Changing a minibinder against a Nitrososphaera HxlR-type protein

The starting design is a helical minibinder of 66 residues that sits against a strand and nearby loops and helices of its target, an HTH hxlR-type domain-containing protein from Nitrososphaera. Every structure described here, and every gain, loss or tie, is computed rather than measured.

Target sequence: MMAHSAKWELIYMLAQTYALDMLEAVSKKPMRFTDLESNSPNERTRSQRLKDLEDAGLITTISLKTNKRYFVHYTATNKGRQVLQKARELADLA

Starting design: DYDDLSPEEKKLYREVYRDIIESGIENGDLEALRELLSAYGAIIEKLFKDDPESQALFERMLRILQ

The two are predicted to dock like this:
């Protein structure tokens, strides 16, 4: 664990590989863990990024019933959508 | 499967899909809206027809995608 200012912790997390790409993907539609393979092919990394996003309150899980079975899906929270919009605005300044 | 959902699940899923559609419309992300319809359109339509505000949102999305 690195010692740095707590006010920038969200930014440091979002700078990690695939974090914003996955936040953007789940904001468009509910997605299963396996649906996110194209965004993060390595399952260990994908799992860690989803946990980090969830711990920050940017995504959440919902169980959706399909063909009488429940499958866990990830979707963006309101906070996650706001953060994504700010990130897009920042990217546009580049 | 709509018929297998509890009243609480129907309410929750409706709100989840409303949030996604509103975001896609606000952002002008037509590809995202088409992907949503392809993946979940049938269940969304059923969830939304019981609620006039949701049905109006669904119809607005369809007009945008024409």
């Amino acid at each position: 664990m690195m010692a740095h200012s707590a006010k920038w912790e969200l930014i440091y997390m979002l700078a990690q590989t695939y974090a914003l790409d996955m936040l953007e993907a789940v904001s468009k539609k509910p997605m299963r863990f396996t649906d996110l393979e194209s965004n993060s092919p390595n399952e260990r990394t994908r799992s860690q990024r989803l946990k980090d996003l969830e711990d920050a309150g940017l995504i959440t899980t919902i169980s959706l019933k399909t063909n009488k079975r429940y499958f866990v899906h990830y979707t963006a929270t309101n906070k996650g959508r706001q953060v994504l919009q700010k990130a897009r605005e920042l990217a546009d300044l580049a | 499967d709509y018929d297998d959902l509890s009243p609480e699940e129907k309410k929750l899923y409706r709100e989840v899909y409303r949030d996604i559609i509103e975001s896609g419309i606000e952002n002008g992300d037509l590809e995202a809206l088409r992907e949503l319809l392809s993946a979940y359109g049938a269940i969304i339509e059923k969830l939304f027809k019981d609620d006039p505000e949701s049905q109006a949102l669904f119809e607005r999305m369809l007009r945008i995608l024409q």

Asp4 and Leu5, in the binder's opening loop, rest against target Lys65. Along the binder's first helix, Glu9 hydrogen-bonds to target Tyr70, while Leu12 and Val16 meet target Ile62. Binder Tyr13 lies along the target strand from Ile62 to Leu64 and hydrogen-bonds to its backbone at Ser63 and Lys65. Binder Tyr17 and Ile20 touch target Pro30, and Ser23 reaches target Arg81. From the binder's second helix, Ala32, Leu36 and Tyr40 cover the target's Lys28, Lys29 and Pro30. Each candidate is made from the working design, the best so far, and compared with it.

The first candidate, Ser23Asp/Ala39Thr/Tyr40Glu, ranks far better and becomes the working design. Where serine simply touched target Arg81, Asp23 forms a salt bridge. Glu40 gives up the tyrosine's hydrogen bond to the backbone of target Pro30 and, like Thr39, only grazes target Lys29. Binder Ile20 gains contact with target Lys28. The added acids plausibly suit this basic surface, although no change can be credited alone.

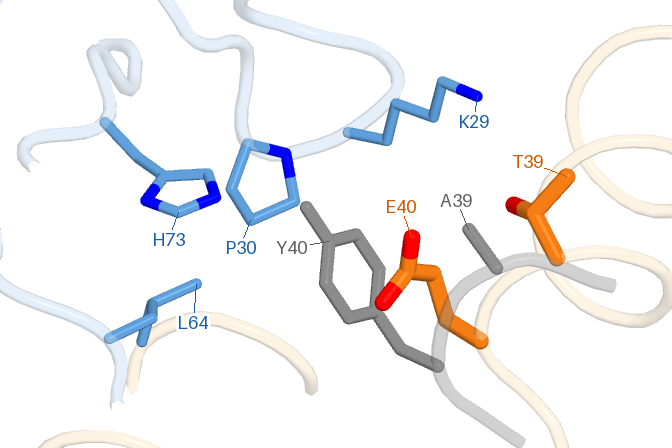
Binder changes Tyr40Glu and Ala39Thr are shown near target Lys29 and Pro30, with old side chains gray, new ones orange and target residues blue. The close-ups each come from a single predicted structure, whose polar contacts are dashed; some don't hold up in repeat predictions, and the text doesn't count them.

Asp4Glu/Asp19Ser/Glu40Val ranks far worse. The longer Glu4 forms a salt bridge with target Lys65, and Ser19 settles against target Arg81. However, binder Asp23 loses its packing against that arginine, and Val40 makes no lasting contact. Removing acids near a basic surface may cost more than the new bridge returns.

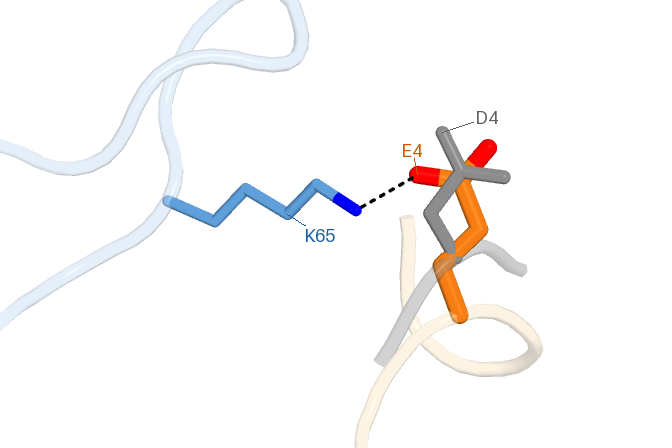
Binder change Asp4Glu is shown beside target Lys65.

Leu5Ser/Asp19Ser/Asp23Trp is less likely to bind, by the model. Ser5 trades packing against target Lys65 for hydrogen bonding to its backbone. Trp23 spreads over target Arg81 and Gln85 but cannot keep the salt bridge, and binder Asp1 and Tyr13 lose hydrogen bonds to the target backbone. The broad ring apparently does not make up for the lost polar interactions.

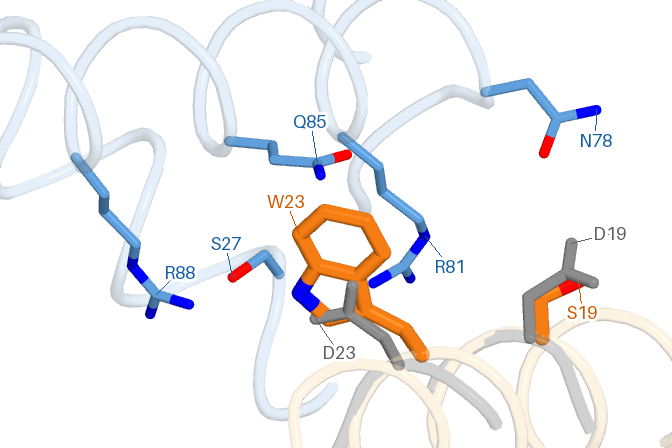
Binder changes Asp23Trp and Asp19Ser appear with target Asn78, Arg81 and Gln85.

With Tyr13His/Val16Ile/Ala32Asn, the candidate ranks far worse. The model cannot place it reliably, so only the old contacts offer clues. Histidine is shorter than the tyrosine that reached the target strand's backbone, isoleucine adds bulk beside target Ile62, and asparagine enlarges a small residue against target Lys28. Any of these could spoil the fit.

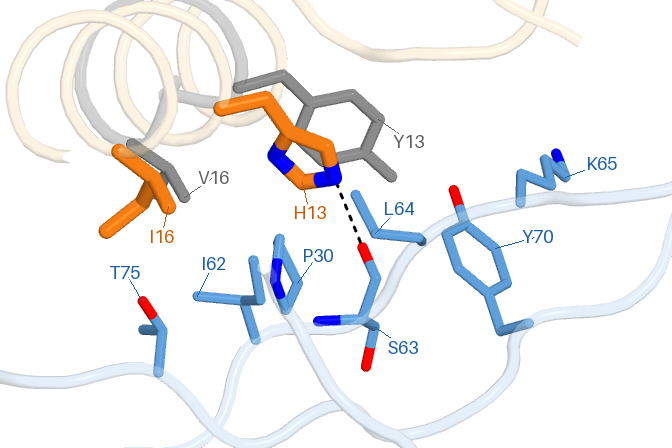
Binder changes Tyr13His and Val16Ile are drawn with target Ile62, Ser63, Leu64 and Lys65.

Leu5Phe/Leu12Glu/Ile20Leu also ranks far worse, and its position on the target is uncertain. Glu12 puts a charge where leucine met target Ile62, an exchange expected to be costly on a nonpolar surface. The other changes reshape side chains that touched target Lys65 and the target stretch from Lys28 to Pro30, so they may share the blame.

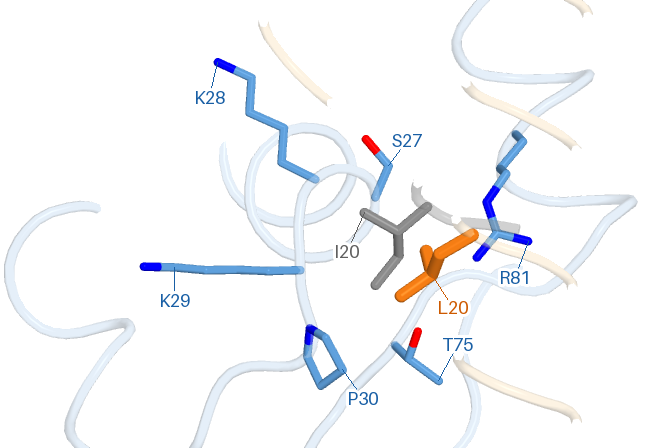
Binder change Ile20Leu is shown with target Lys28, Lys29 and Pro30.

The model rates Asp4Tyr/Leu36His/Glu40Ile far less likely to bind and finds no convincing arrangement for the complex. The candidate removes acids beside target Lys65 and Lys29, along with the leucine that leaned on Lys29. Lysine offers both a positive tip and a hydrocarbon stem, and these changes may weaken the match to each.

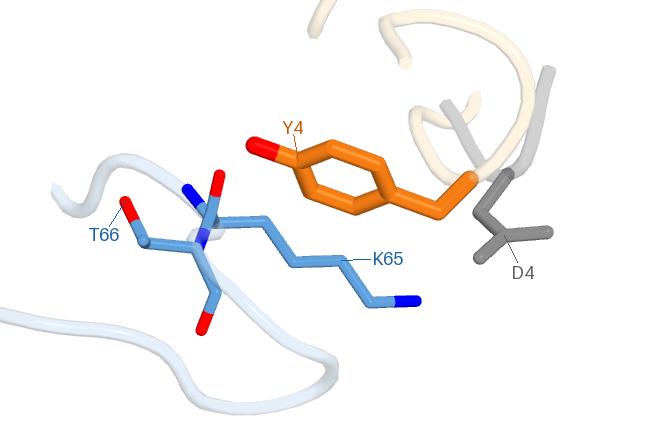
Binder change Asp4Tyr is laid onto the earlier design's pose near target Lys65 and Thr66.

Glu9Asp/Tyr17Glu/Leu36Lys ranks far worse, with no dependable placement. Asp9 may be too short to keep the hydrogen bond to target Tyr70, and Glu17 removes the ring that rested on target Pro30. Lys36 would also bring a positive charge close to target Lys29.

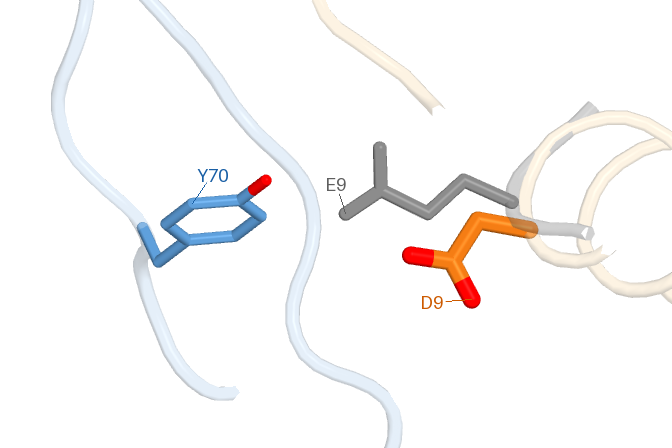
Binder change Glu9Asp is overlaid on the earlier design's pose beside target Tyr70.

Next, Leu12Glu/Asp19Asn/Ile20Gln ranks far worse, and its docking is unresolved. Polar groups replace the hydrocarbon side chains that met target Ile62 and Pro30, while a negative charge near target Arg81 disappears. Leu12Glu has now appeared in two poor candidates, though both also change binder Ile20.

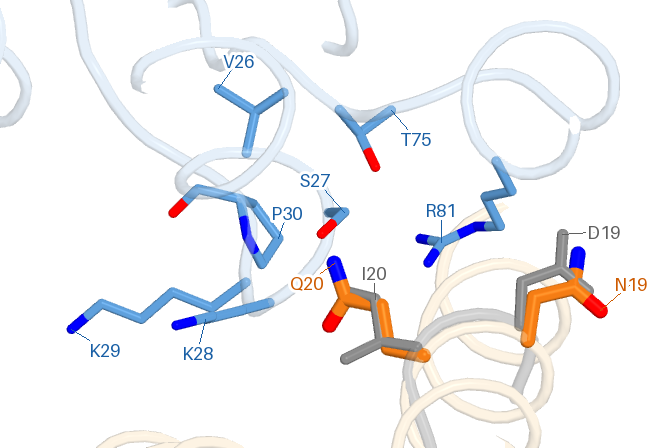
Binder changes Ile20Gln and Asp19Asn are laid onto the earlier design's pose near target Lys28, Pro30 and Arg81.

Glu9Gln/Val16Ile/Asp23Ser is far less likely to bind, by the model, which settles on no clear orientation. Returning to Ser23 removes the acid that paired with target Arg81, a plausible cause. The neutral Gln9 near target Tyr70 and the larger Ile16 near target Ile62 may contribute as well.

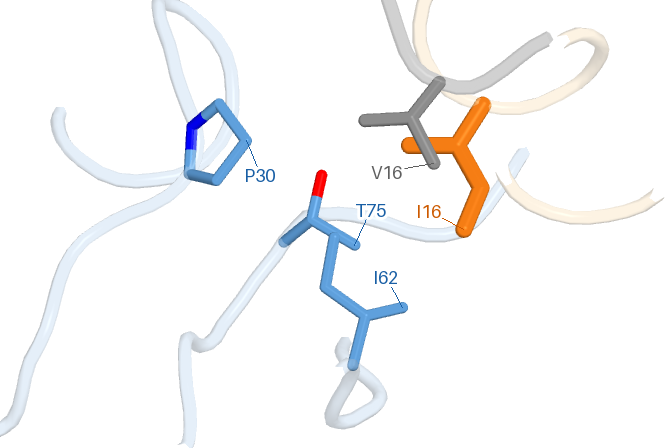
Binder change Val16Ile appears among target Pro30, Ile62 and Thr75.

Asp1Gln/Tyr13Leu/Arg60Glu ranks better, and all three changes are carried forward. Gln1 lets go of the target loop at Asn67 and Lys68, while Leu13 gives up the tyrosine's backbone hydrogen bonds and touches only target Leu64. The binder shifts: its Tyr2 now meets target Leu64 and His73, its Leu5 moves from target Lys65 to Leu64, and its Glu9 leaves target Tyr70. Glu60, in the binder's third helix, has no lasting target contact. A nonpolar cluster around target Leu64 may outweigh the lost hydrogen bonds.

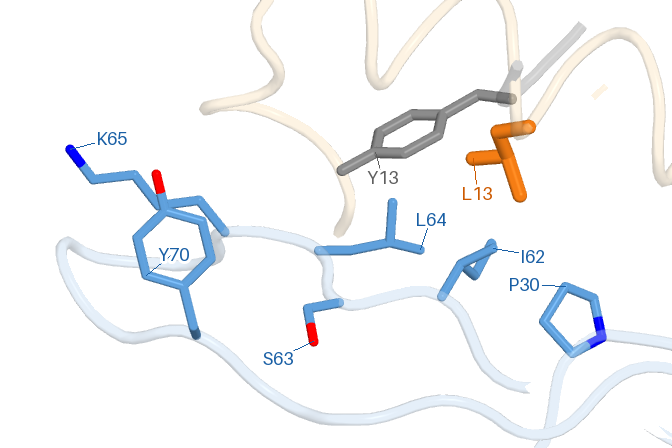
Binder change Tyr13Leu is shown with target Ile62, Ser63, Leu64 and Lys65.

Against this new working design, Glu9Met/Glu35Tyr/Leu36Ile ranks far worse. Before the changes, binder Glu9 lies against target Leu64, Glu35 forms a salt bridge with target Lys28, and Leu36 brushes the same lysine. The candidate's own contacts cannot be read reliably, but tyrosine cannot supply the charge for that bridge, which may explain part of the drop.

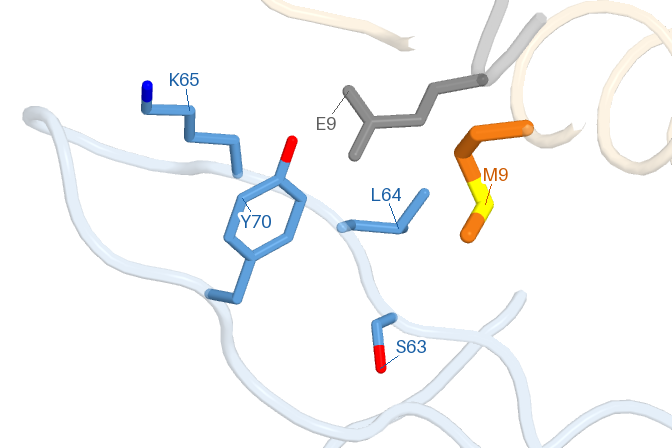
Binder change Glu9Met is drawn near target Leu64, Lys65 and Tyr70.

Tyr2Leu/Leu5Phe/Glu9Asp ranks far worse. Phe5 extends along the target from Leu64 to Thr66, and Asp9 adds a hydrogen bond to the backbone of target Lys65. Yet Leu2 loses the tyrosine's hold on target Leu64 and His73, binder Asp4 slides from target Lys65 to Thr66, and binder Asn27 loses packing against target Gln85. The contacts surrendered seem to matter more than those gained.

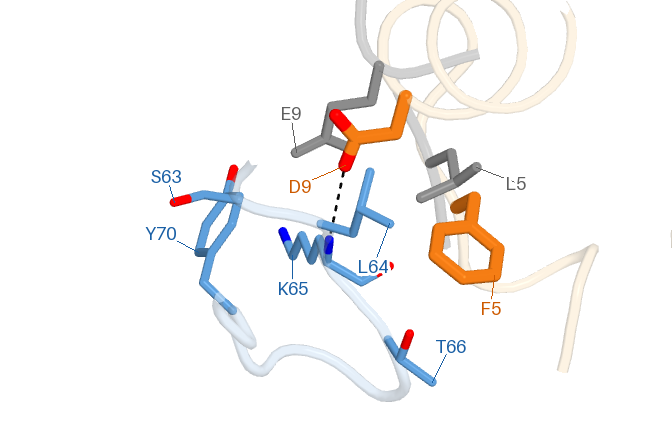
Binder changes Glu9Asp and Leu5Phe appear with target Leu64, Lys65 and Thr66.

By the model, Asp4Phe/Asp19Glu/Leu36Ile is far less likely to bind, and no trustworthy complex emerges. Binder Asp4 had touched target Lys65 and hydrogen-bonded to the backbone of target Lys68, a polar setting that probably suits phenylalanine poorly. The other changes are chemically milder and affect only glancing contacts with target Arg81 and Lys28, but they cannot be ruled out.

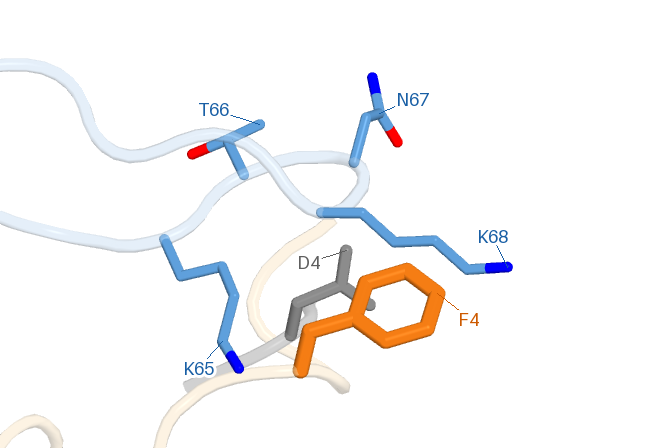
Binder change Asp4Phe is shown with target Lys65, Thr66, Asn67 and Lys68.

Leu13Tyr/Asp23Ser/Glu40Phe ranks far worse. Tyr13 regains target Ile62 and the hydrogen bond to the backbone of target Ser63, but the binder shifts, and its Tyr2 and Leu5 leave target Leu64. Phe40 reaches target Pro30 and Leu64 at the price of the salt bridge that Glu40 now makes with target Lys29, and Ser23 only skims target Arg81. Both the nonpolar cluster and the charge pairing appear to suffer.

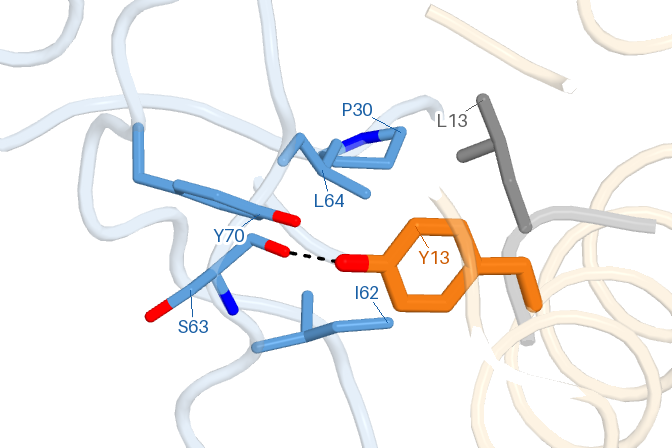
Binder change Leu13Tyr is drawn beside target Ile62, Ser63 and Leu64.

Lys10Arg/Glu26Lys/Arg34Lys is more likely to bind, by the model, and becomes the working design. None of these binder positions holds a stable contact with the target before or after, so the contacts do not explain the gain.

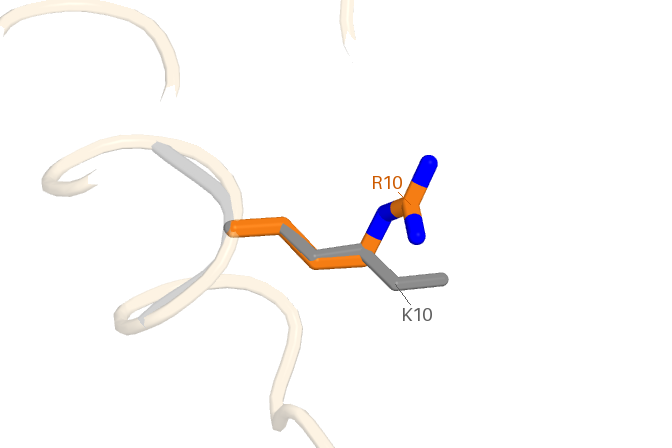
Binder change Lys10Arg is shown with no target residue close enough to draw.

Glu9Ile/Ile20Glu/Leu36Tyr ranks far worse and cannot be positioned with confidence. Binder Ile20 had lightly touched target Ser27, Lys28, Lys29 and Arg81. An acid might seem suited to such neighbors, but it could lose contact with water without finding a partner. A branched Ile9 by target Leu64 and a bulky Tyr36 by target Lys28 may also fit poorly.

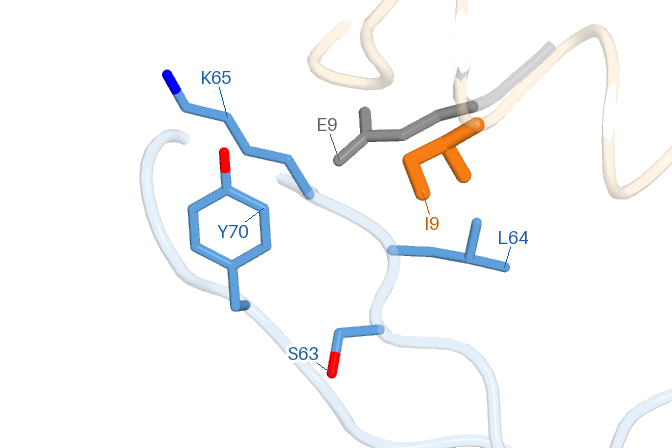
Binder change Glu9Ile is overlaid on the earlier design's pose near target Leu64 and Tyr70.

Tyr2Ala/Asn27Tyr/Glu35Gln ranks far worse. Ala2 no longer reaches target Leu64 and His73, Tyr27 still touches target Gln85 but lacks the asparagine's hydrogen bond, and Gln35 loses the salt bridge to target Lys28. Each change removes a distinct interaction, so their costs cannot be separated.

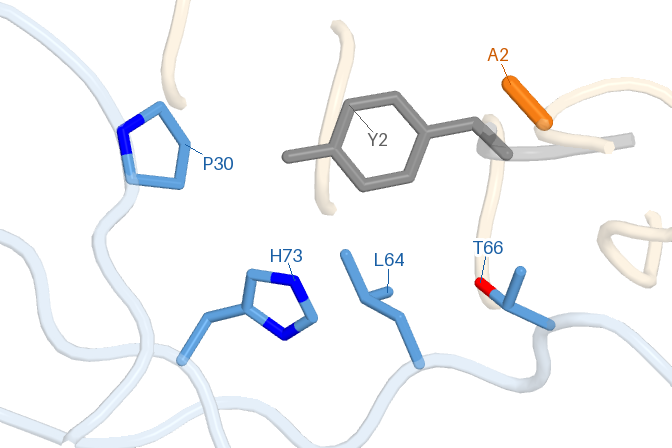
Binder change Tyr2Ala appears with target Leu64 and His73.

For Asp19Glu/Ile20Leu/Glu35Ala, binding is predicted to be far less likely, and the binding geometry is unclear. Alanine removes the acid that paired with target Lys28, while the other changes alter light contacts around target Arg81. The poor results with tyrosine, glutamine and alanine at binder position 35 together suggest that its charge matters.

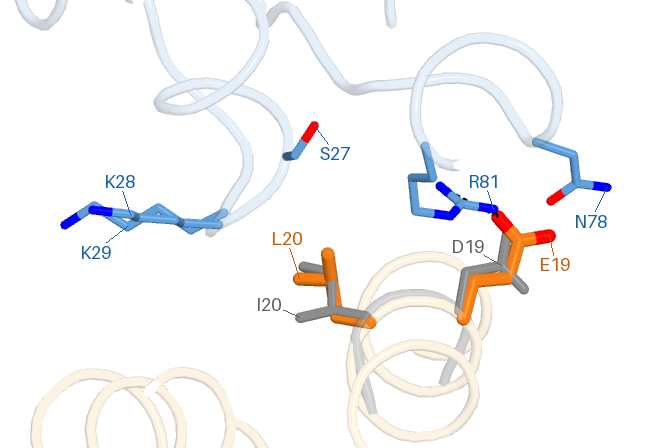
Binder changes Ile20Leu and Asp19Glu are shown near target Lys28, Asn78 and Arg81.

Arg14Lys/Asp19Ser/Asp23Ser ranks far worse. Binder position 14 stays off the interface, Ser19 keeps a faint contact with target Asn78 and Arg81, and Ser23 meets that arginine more loosely than aspartate did. Binder Asp3 gains a hydrogen bond to the backbone of target Asn67, but the loss of negative charge around target Arg81 probably weighs more.

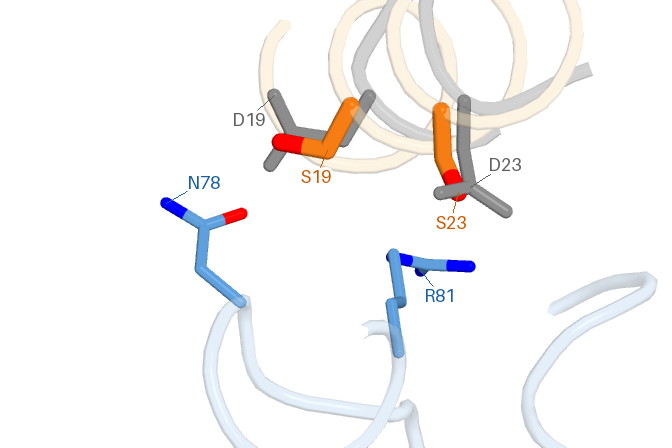
Binder changes Asp19Ser and Asp23Ser are drawn with target Asn78 and Arg81.

The best design overall combines Ser23Asp/Ala39Thr/Tyr40Glu, Asp1Gln/Tyr13Leu/Arg60Glu and Lys10Arg/Glu26Lys/Arg34Lys. It ranks far better than the start, and its interface is predicted with confidence.

Final design: QYDDLSPEERKLLREVYRDIIEDGIKNGDLEALKELLSTEGAIIEKLFKDDPESQALFEEMLRILQ

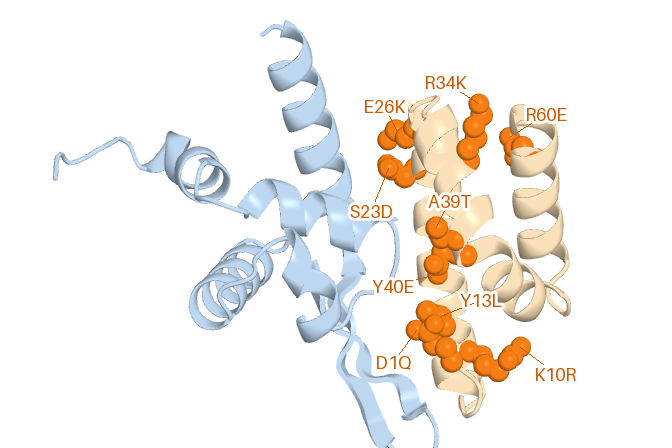
The whole final complex is shown with the target pale blue, the binder pale orange and the side chains that differ from the start as orange spheres.

The predictions favor a binder that gathers side chains around target Leu64. These are an aromatic Tyr2, which also meets target His73, leucines at positions 5 and 13, and the long side chain of Glu9. Nearby, the compact Val16 and the ring of Tyr17 cover target Pro30. Around this largely nonpolar patch, the predictions favor binder acids facing the target's basic residues: Glu35 and Glu40 in salt bridges with Lys28 and Lys29, Asp23 and the more peripheral Asp19 by Arg81, and Asp4 by Lys65. Binder Asn27 adds a hydrogen bond to target Gln85.

The predictions disfavor neutralizing those acids, shrinking binder Tyr2, or placing polar side chains at binder positions 12 and 20. Bulky aromatics at positions 23 and 40 also accompany worse rankings, even when they touch more of the target. Because the changes come in groups, each preference is an inference, but together they point to close packing around target Leu64 and Pro30, bordered by negative charge.